Biochemist: The target is a DUF1934 domain-containing protein from an Erysipelotrichaceae bacterium.

Target sequence: MGSHSIVVHIQIIDHLDREPTQSYECSALYHDQPLSLSYLEKDQTTKVNLILNETEWILHRDAQWQTHIIFQLNGSGTFRVISDQGEMRGQVKILKHHIDAHQLSITYKLIMEDSVITYQTLTYTMKGAQA

Starting nanobody sequence: QVQLQESGGGLVQPGGSLRLSCAASGRTFSNALDSWFRQAPGKEREFVAVAFFRVGRKFYADSVQGRFTVSRDDAKNTVYLQMNSLKPEDTAVYYCAIERFPALESDYDYWGQGTQVTVSS

Backbone model:
Amino acid sequence: MGSHSIVVHIQIIDHLDREPTQSYECSALYHDQPLSLSYLEKDQTTKVNLILNETEWILHRDAQWQTHIIFQLNGSGTFRVISDQGEMRGQVKILKHHIDAHQLSITYKLIMEDSVITYQTLTYTMKGAQA
Amino acid sequence: QVQLQESGGGLVQPGGSLRLSCAASGRTFSNALDSWFRQAPGKEREFVAVAFFRVGRKFYADSVQGRFTVSRDDAKNTVYLQMNSLKPEDTAVYYCAIERFPALESDYDYWGQGTQVTVSS
Repeated sequence: MGSHSIVVHIQIIDHLDREPTQSYECSALYHDQPLSLSYLEKDQTTKVNLILNETEWILHRDAQWQTHIIFQLNGSGTFRVISDQGEMRGQVKILKHHIDAHQLSITYKLIMEDSVITYQTLTYTMKGAQA
Repeated sequence: QVQLQESGGGLVQPGGSLRLSCAASGRTFSNALDSWFRQAPGKEREFVAVAFFRVGRKFYADSVQGRFTVSRDDAKNTVYLQMNSLKPEDTAVYYCAIERFPALESDYDYWGQGTQVTVSS
């Protein structure tokens, strides 16, 4: 009985290209040992799995390209973007993160060959969770 | 709002060459994948080439590797597909597309309307 569905509000702030803040709510499968969330993005086809432990957060996004991000909370992380077409890899830099009973947040950059290619704040707000 | 327009298609003999162009308007973001796809009658759309010009990474389908080259003219905001040593099997409608670098959110895909390439003897 380690998993159940919750409502999560997801917000993505893009700092790099001045894009509008994205936000939506979804039903997510929540598990508490280890802490994890599994959900579909608003397109209802892209799957996301997020697993959190004391030293790292691991995110897998399953779309046309599979994205794997390891956020090493005390250091640099790594990412891979993979498909039948090819593979790209790089580094993660974490600027800040936050976790409590109601919210998960991380501000980070993805870097390839010294270029910042992603700079976002990702925030999950748990709504409708049952204790 | 981004609008894509392909051009440069036509009829060519086997062994010939064509250069397709994808002109983009309204593009305001820099970190994107520029792709080419093709679709022959009665077949599913298939991948041809993709480039991440920001860092110079390019990938090609096995069927076109070594014959097709993707490039970009930043001044004209135009992506090109150079197609050499064309075969009848390359006959298709060719589409260009732009997608943001795949990170944590689905980006809008932008697609052109297509240009016909016919390779026949």

Structural biologist: All the structures and outcomes we discuss are computed predictions, plausible but unconfirmed by measurement.

Biochemist: With each chain numbered sequentially, rather than by an antibody scheme, which way does A103V in CDR3 shift affinity?

Structural biologist: Upward, by prediction. Binder Ala103 only grazes target Arg61, Thr67 and Thr118, whereas valine reaches target Leu110, probably filling spare hydrophobic space. Binder Arg100 also gains a salt bridge to target Asp17, though binder Leu104 leaves target Tyr108. This variant becomes the parent sequence.

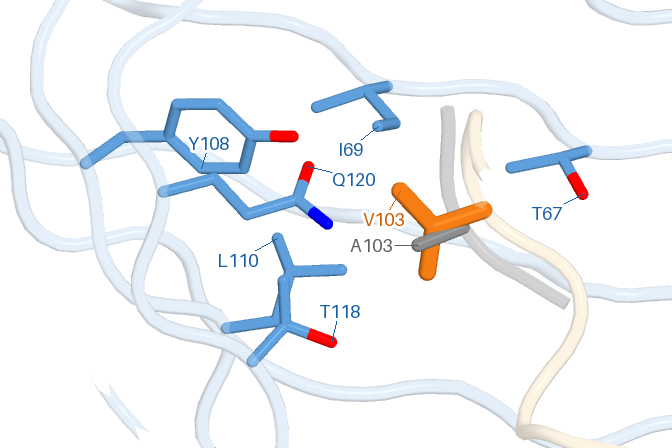
A103V, with the old side chain gray, the new one orange, and target residues including Thr67, Leu110 and Thr118 blue. Throughout, dashed lines are the polar contacts of just the one model drawn; a bond that most other predictions lack is treated as absent in the text.

Biochemist: Is the R54L variant, in CDR2, a weaker or stronger partner?

Structural biologist: Neither, as modelled. Arginine's hydrogen bond to the backbone of target Val116 gives way to leucine resting against target Ile117, apparently an even trade. The parent sequence stays.

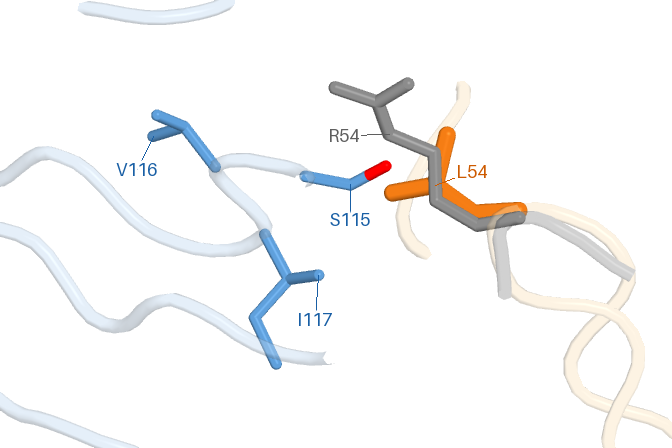
R54L beside target Ser115, Val116 and Ile117.

Biochemist: What do S30N in CDR1 and V55R in CDR2 do to the interaction?

Structural biologist: They are predicted to loosen it greatly, and both are dropped. Beforehand, binder Ser30 brushes target Asp17 and binder Val55 lies against target Met112. The variant cannot be placed reliably, so its contacts are unknown. A long, charged arginine may suit that methionine poorly, but neither mutation is tested alone.

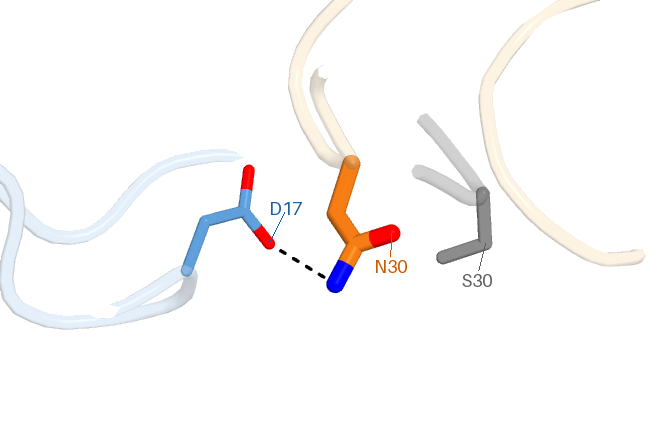
S30N with target Asp17.

Biochemist: Predict how affinity moves with R54K in CDR2 and E105G in CDR3.

Structural biologist: It is expected to rise, and both join the parent sequence. Lysine keeps the hydrogen bond to the target's Val116 backbone and adds packing against its Ile117. Binder Glu105 hardly engages target Gln22, Glu41 or Arg61, while glycine bonds to that arginine through its backbone. Removing a negative charge near the target's Glu41 may help, though the credit cannot be divided.

Elsewhere, binder Ser30 and Leu104 gain hydrogen bonds to target Asp17 and Gln120, respectively, and binder Val103 loses target Leu110.

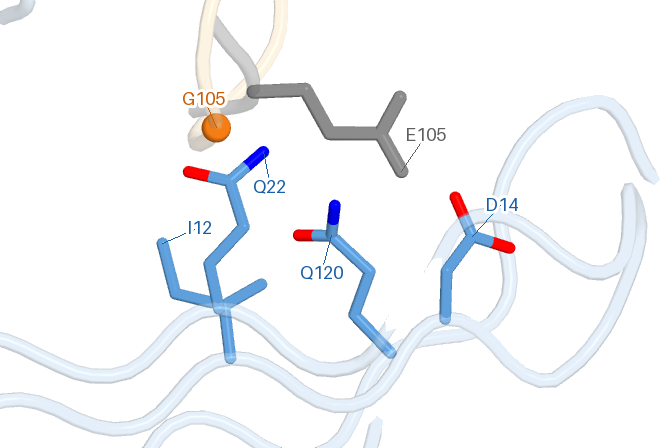
E105G among target Ile12, Asp14, Gln22 and Gln120.

Biochemist: Does V55F in CDR2 make a weaker or stronger partner?

Structural biologist: Weaker, the prediction says, so valine stays. Valine touches target Met112 and Glu113, and phenylalanine extends that to Ser115 and Ile117. However, binder Phe52 loses its own contact with target Ile117, so the new ring may be crowding a neighbour.

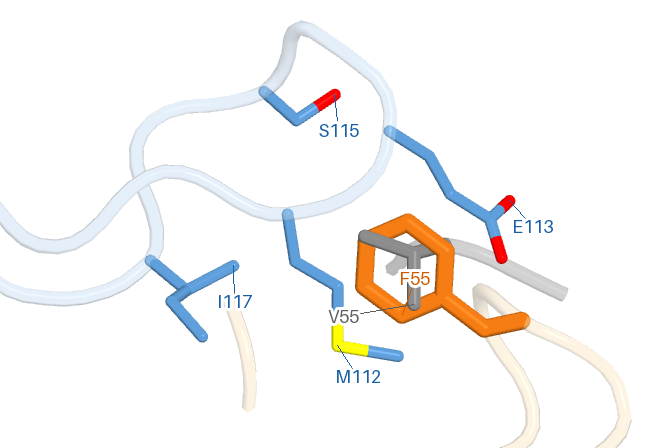
V55F near target Met112, Glu113, Ser115 and Ile117.

Biochemist: Say what F59D in CDR2 and F101Y in CDR3 do to the interaction.

Structural biologist: They loosen the modelled interaction sharply and are discarded. Binder Phe59 normally covers target Gly86 and Met88, while binder Phe101 nestles among target Phe79, Val81, Met88 and Ile117. Now the nanobody shifts: the aspartate meets target Trp65 and sits near the like charge of Asp84, and the tyrosine lands on target Ile12, Asp14 and Gln120. Binder Phe47 and Phe52 lose packing too. Added polarity probably suits the original hydrophobic patch badly, though either mutation could be responsible.

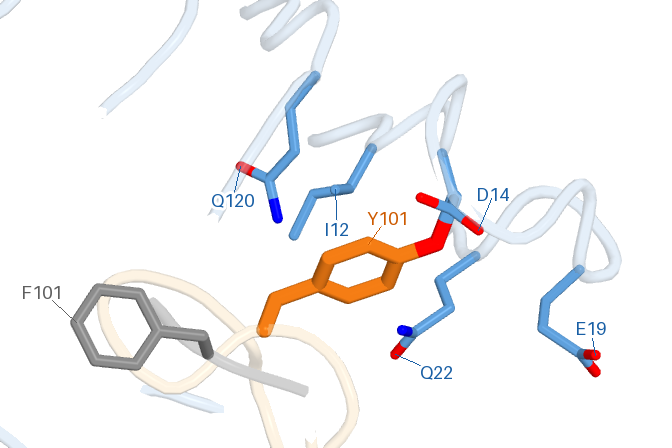
F101Y, with the old binder laid onto the new pose, near target Ile12, Asp14 and Gln120.

Biochemist: In which direction do R57K in CDR2 and D107N in CDR3 move affinity?

Structural biologist: Neither; predicted affinity is about level, so the parent sequence stands. Both arginine and lysine merely skim the target around Met112. At binder position 107, a salt bridge to target Arg61 becomes hydrogen bonds to target Glu41 and Arg61, plausibly of similar worth.

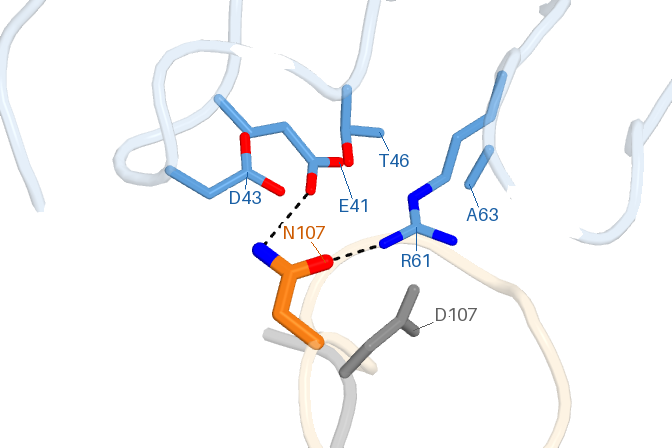
D107N with target Glu41, Asp43 and Arg61.

Biochemist: Is the variant with E99Q and D109I, both in CDR3, weaker or stronger?

Structural biologist: Stronger, as computed, and both are carried forward. Binder residue 99 stays in glancing contact with target Trp65 and now also brushes Gln64. Binder Asp109 has no stable partner, and isoleucine only just reaches target Gln64. Binder Leu104 picks up target Ile12, but the mutated residues' own contacts do not explain the gain.

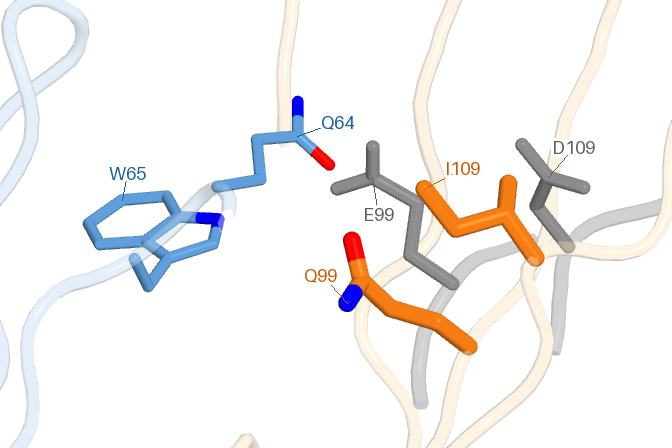
E99Q and D109I beside target Gln64 and Trp65.

Biochemist: What does L104V in CDR3 do to the interaction?

Structural biologist: Nothing notable; it is predicted to hold. Valine preserves leucine's packing with target Ile12, Leu59 and Leu122 and its backbone hydrogen bond to target Gln120. This hydrophobic pocket seems to tolerate a smaller side chain, but the parent sequence keeps leucine.

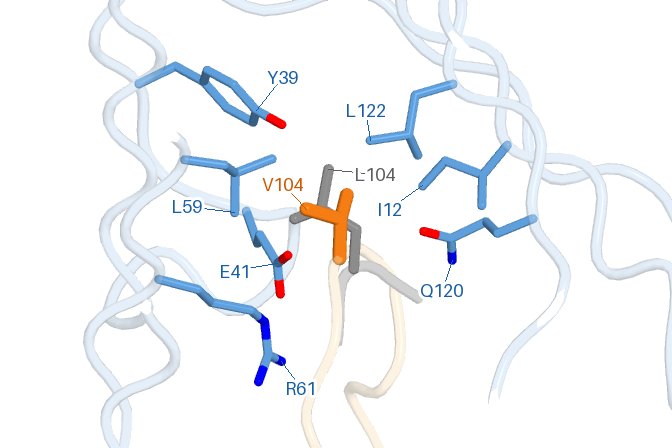
L104V among target Ile12, Leu59, Gln120 and Leu122.

Biochemist: Which way does F101V in CDR3 send affinity?

Structural biologist: Steeply downward, by prediction, so phenylalanine stays. Of the ring's target partners, Phe79, Val81, Met88 and Ile117, valine retains only Met88. Binder Phe59 and Leu104 also lose some packing. Being hydrophobic is apparently insufficient here: the side chain needs the bulk to span the patch.

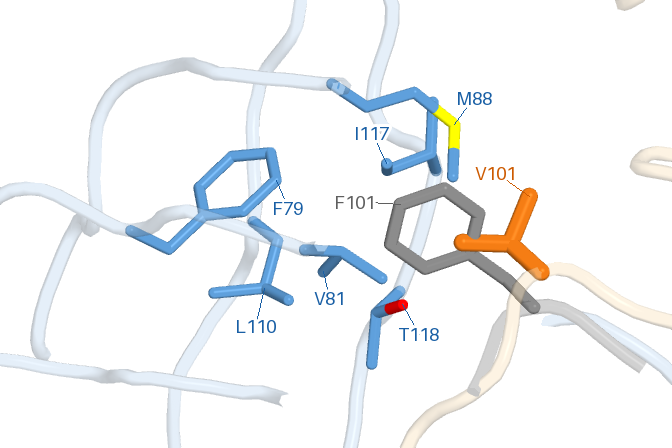
F101V with target Phe79, Val81, Met88 and Ile117.

Biochemist: Do R100Y and G105D in CDR3 give a weaker or stronger partner?

Structural biologist: A far weaker one is expected, and neither is kept. Binder Arg100 forms salt bridges with target Asp14 and Glu19, whereas tyrosine offers just a hydrogen bond to the latter. Binder Gly105 has a backbone bond to target Gln22 in the current parent sequence; aspartate instead puts negative charge near target Asp14. Both mutations plausibly spoil the charge match with this acidic region, in unknown shares.

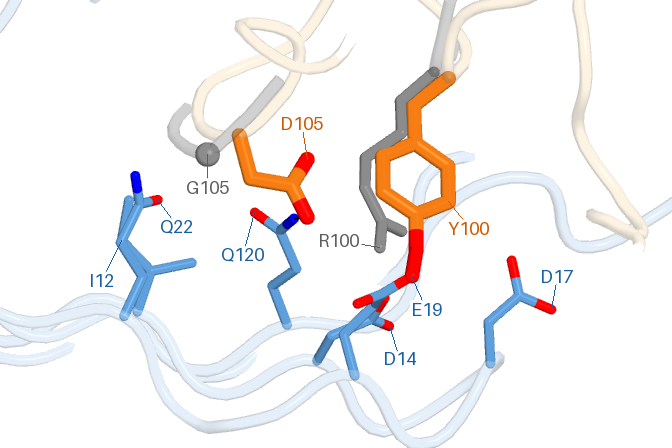
G105D and R100Y near target Asp14, Asp17, Glu19 and Gln22.

Biochemist: Say what F52L and R57V in CDR2 do together with L104I and D107N in CDR3.

Structural biologist: They tighten the predicted interaction, and all four enter the parent sequence. Binder Leu52 keeps target Met88 and Met112 but gives up Ile117. Binder Val57 settles on target Met88, replacing arginine's contacts with the target's Glu87 backbone and Met112. Binder Ile104 adds target Val48 to leucine's contacts. Binder Asn107 hydrogen-bonds to target Glu41 and Asp43, where aspartate now only grazes target Gln22.

Binder Asn31 also gains a bond to the backbone of target Val116. A closer hydrophobic fit may contribute, but no single mutation can claim the gain.

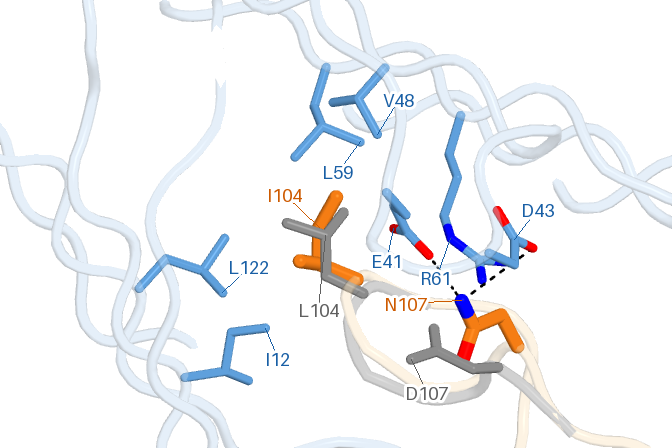
L104I and D107N with target Ile12, Glu41, Asp43, Val48, Leu59 and Leu122.

Biochemist: Predict the affinity shift for D34Y in CDR1 with K58T in CDR2.

Structural biologist: Essentially none is expected. Neither position makes lasting contact with the target, before or after, which probably explains the indifference. The parent sequence is unchanged.

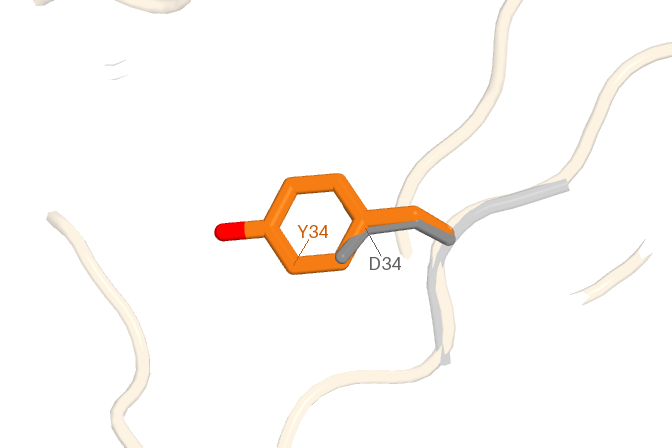
D34Y, with no target residue close enough to be drawn.

Biochemist: Is the N107E variant, in CDR3, a weaker or stronger partner?

Structural biologist: Apparently neither, in the model, so asparagine remains. Glutamate forfeits the hydrogen bonds to target Glu41 and Asp43 and finds no steady replacement. That suggests those bonds contribute little, perhaps because water satisfies the same groups about as well.

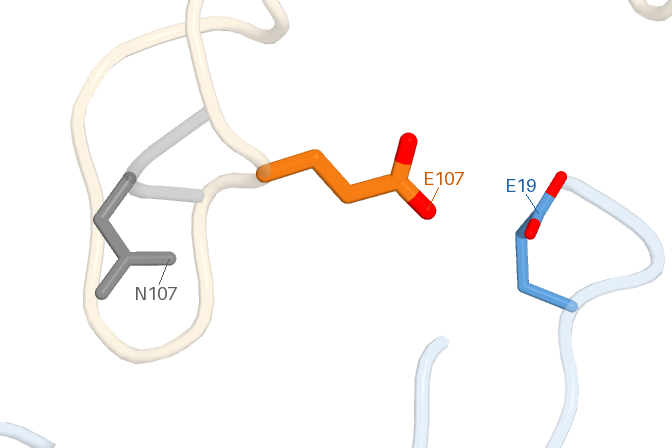
N107E, with the old binder laid onto the new pose, and target Glu19.

Biochemist: What does L52K in CDR2 do to the interaction?

Structural biologist: It is predicted to loosen it, and leucine is retained. Lysine abandons target Met88 and Met112 for Ile117, and CDR1 contacts rearrange, with binder Asn31 losing its bonds to the backbone of target Val116 and Ile117. The methionines accept phenylalanine or leucine, so they probably prefer an uncharged, hydrophobic neighbour.

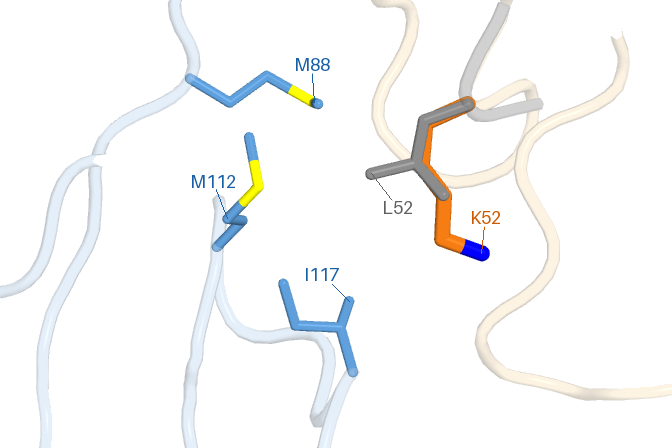
L52K beside target Met88, Met112 and Ile117.

Biochemist: Where does affinity go with the reversions V57R in CDR2 and I104L in CDR3?

Structural biologist: Computed affinity stays about the same, and the parent sequence holds. Arginine exchanges packing on target Met88 for a salt bridge to target Glu113. Leucine loses target Val48 but keeps the rest of the pocket. This pair therefore seems dispensable to the earlier four-mutation gain.

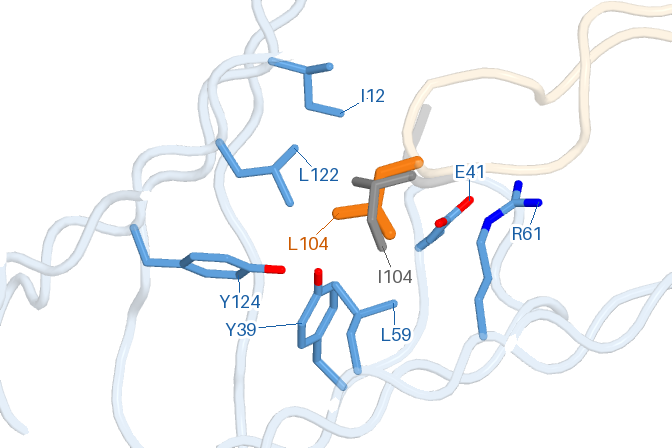
I104L among target Ile12, Leu59 and Leu122.

Biochemist: Which sequence comes out best overall?

Structural biologist: The one carrying F52L, R54K, R57V, E99Q, A103V, L104I, E105G, D107N and D109I. It is predicted to be a far better partner than the starting nanobody, with a confidently modelled interface.

Final sequence: QVQLQESGGGLVQPGGSLRLSCAASGRTFSNALDSWFRQAPGKEREFVAVALFKVGVKFYADSVQGRFTVSRDDAKNTVYLQMNSLKPEDTAVYYCAIQRFPVIGSNYIYWGQGTQVTVSS

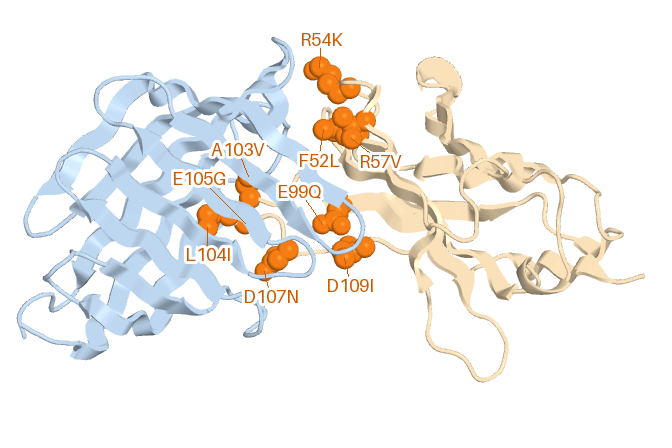
The whole final complex, with the target pale blue, the binder pale orange and side chains that differ from the start as orange spheres.

Biochemist: So what does this target want from a binder?

Structural biologist: The predictions favor a hydrophobic core built on CDR3. The clearest need is a large nonpolar side chain, phenylalanine, at binder position 101, spanning target Phe79, Val81, Met88 and Ile117. Valine beats alanine at binder position 103, and position 104 accepts leucine, isoleucine or valine against target Ile12, Leu59 and Leu122. In CDR2, they favor hydrophobic Leu52 and Phe59 and a compact Val55 over the target's Met88 and Met112.

Beside that core, they favor binder Arg100 facing the acidic target Asp14, Asp17 and Glu19, and glycine at binder position 105, although the evidence for these two and for binder Phe59 comes from paired mutations. Binder positions 34, 54, 57, 58 and 107 look tolerant. The things to avoid in the binder are shrinking Phe101, lysine at 52, bulk at 55 and, less certainly, losing the positive charge at 100 or placing an acid at 59 or 105.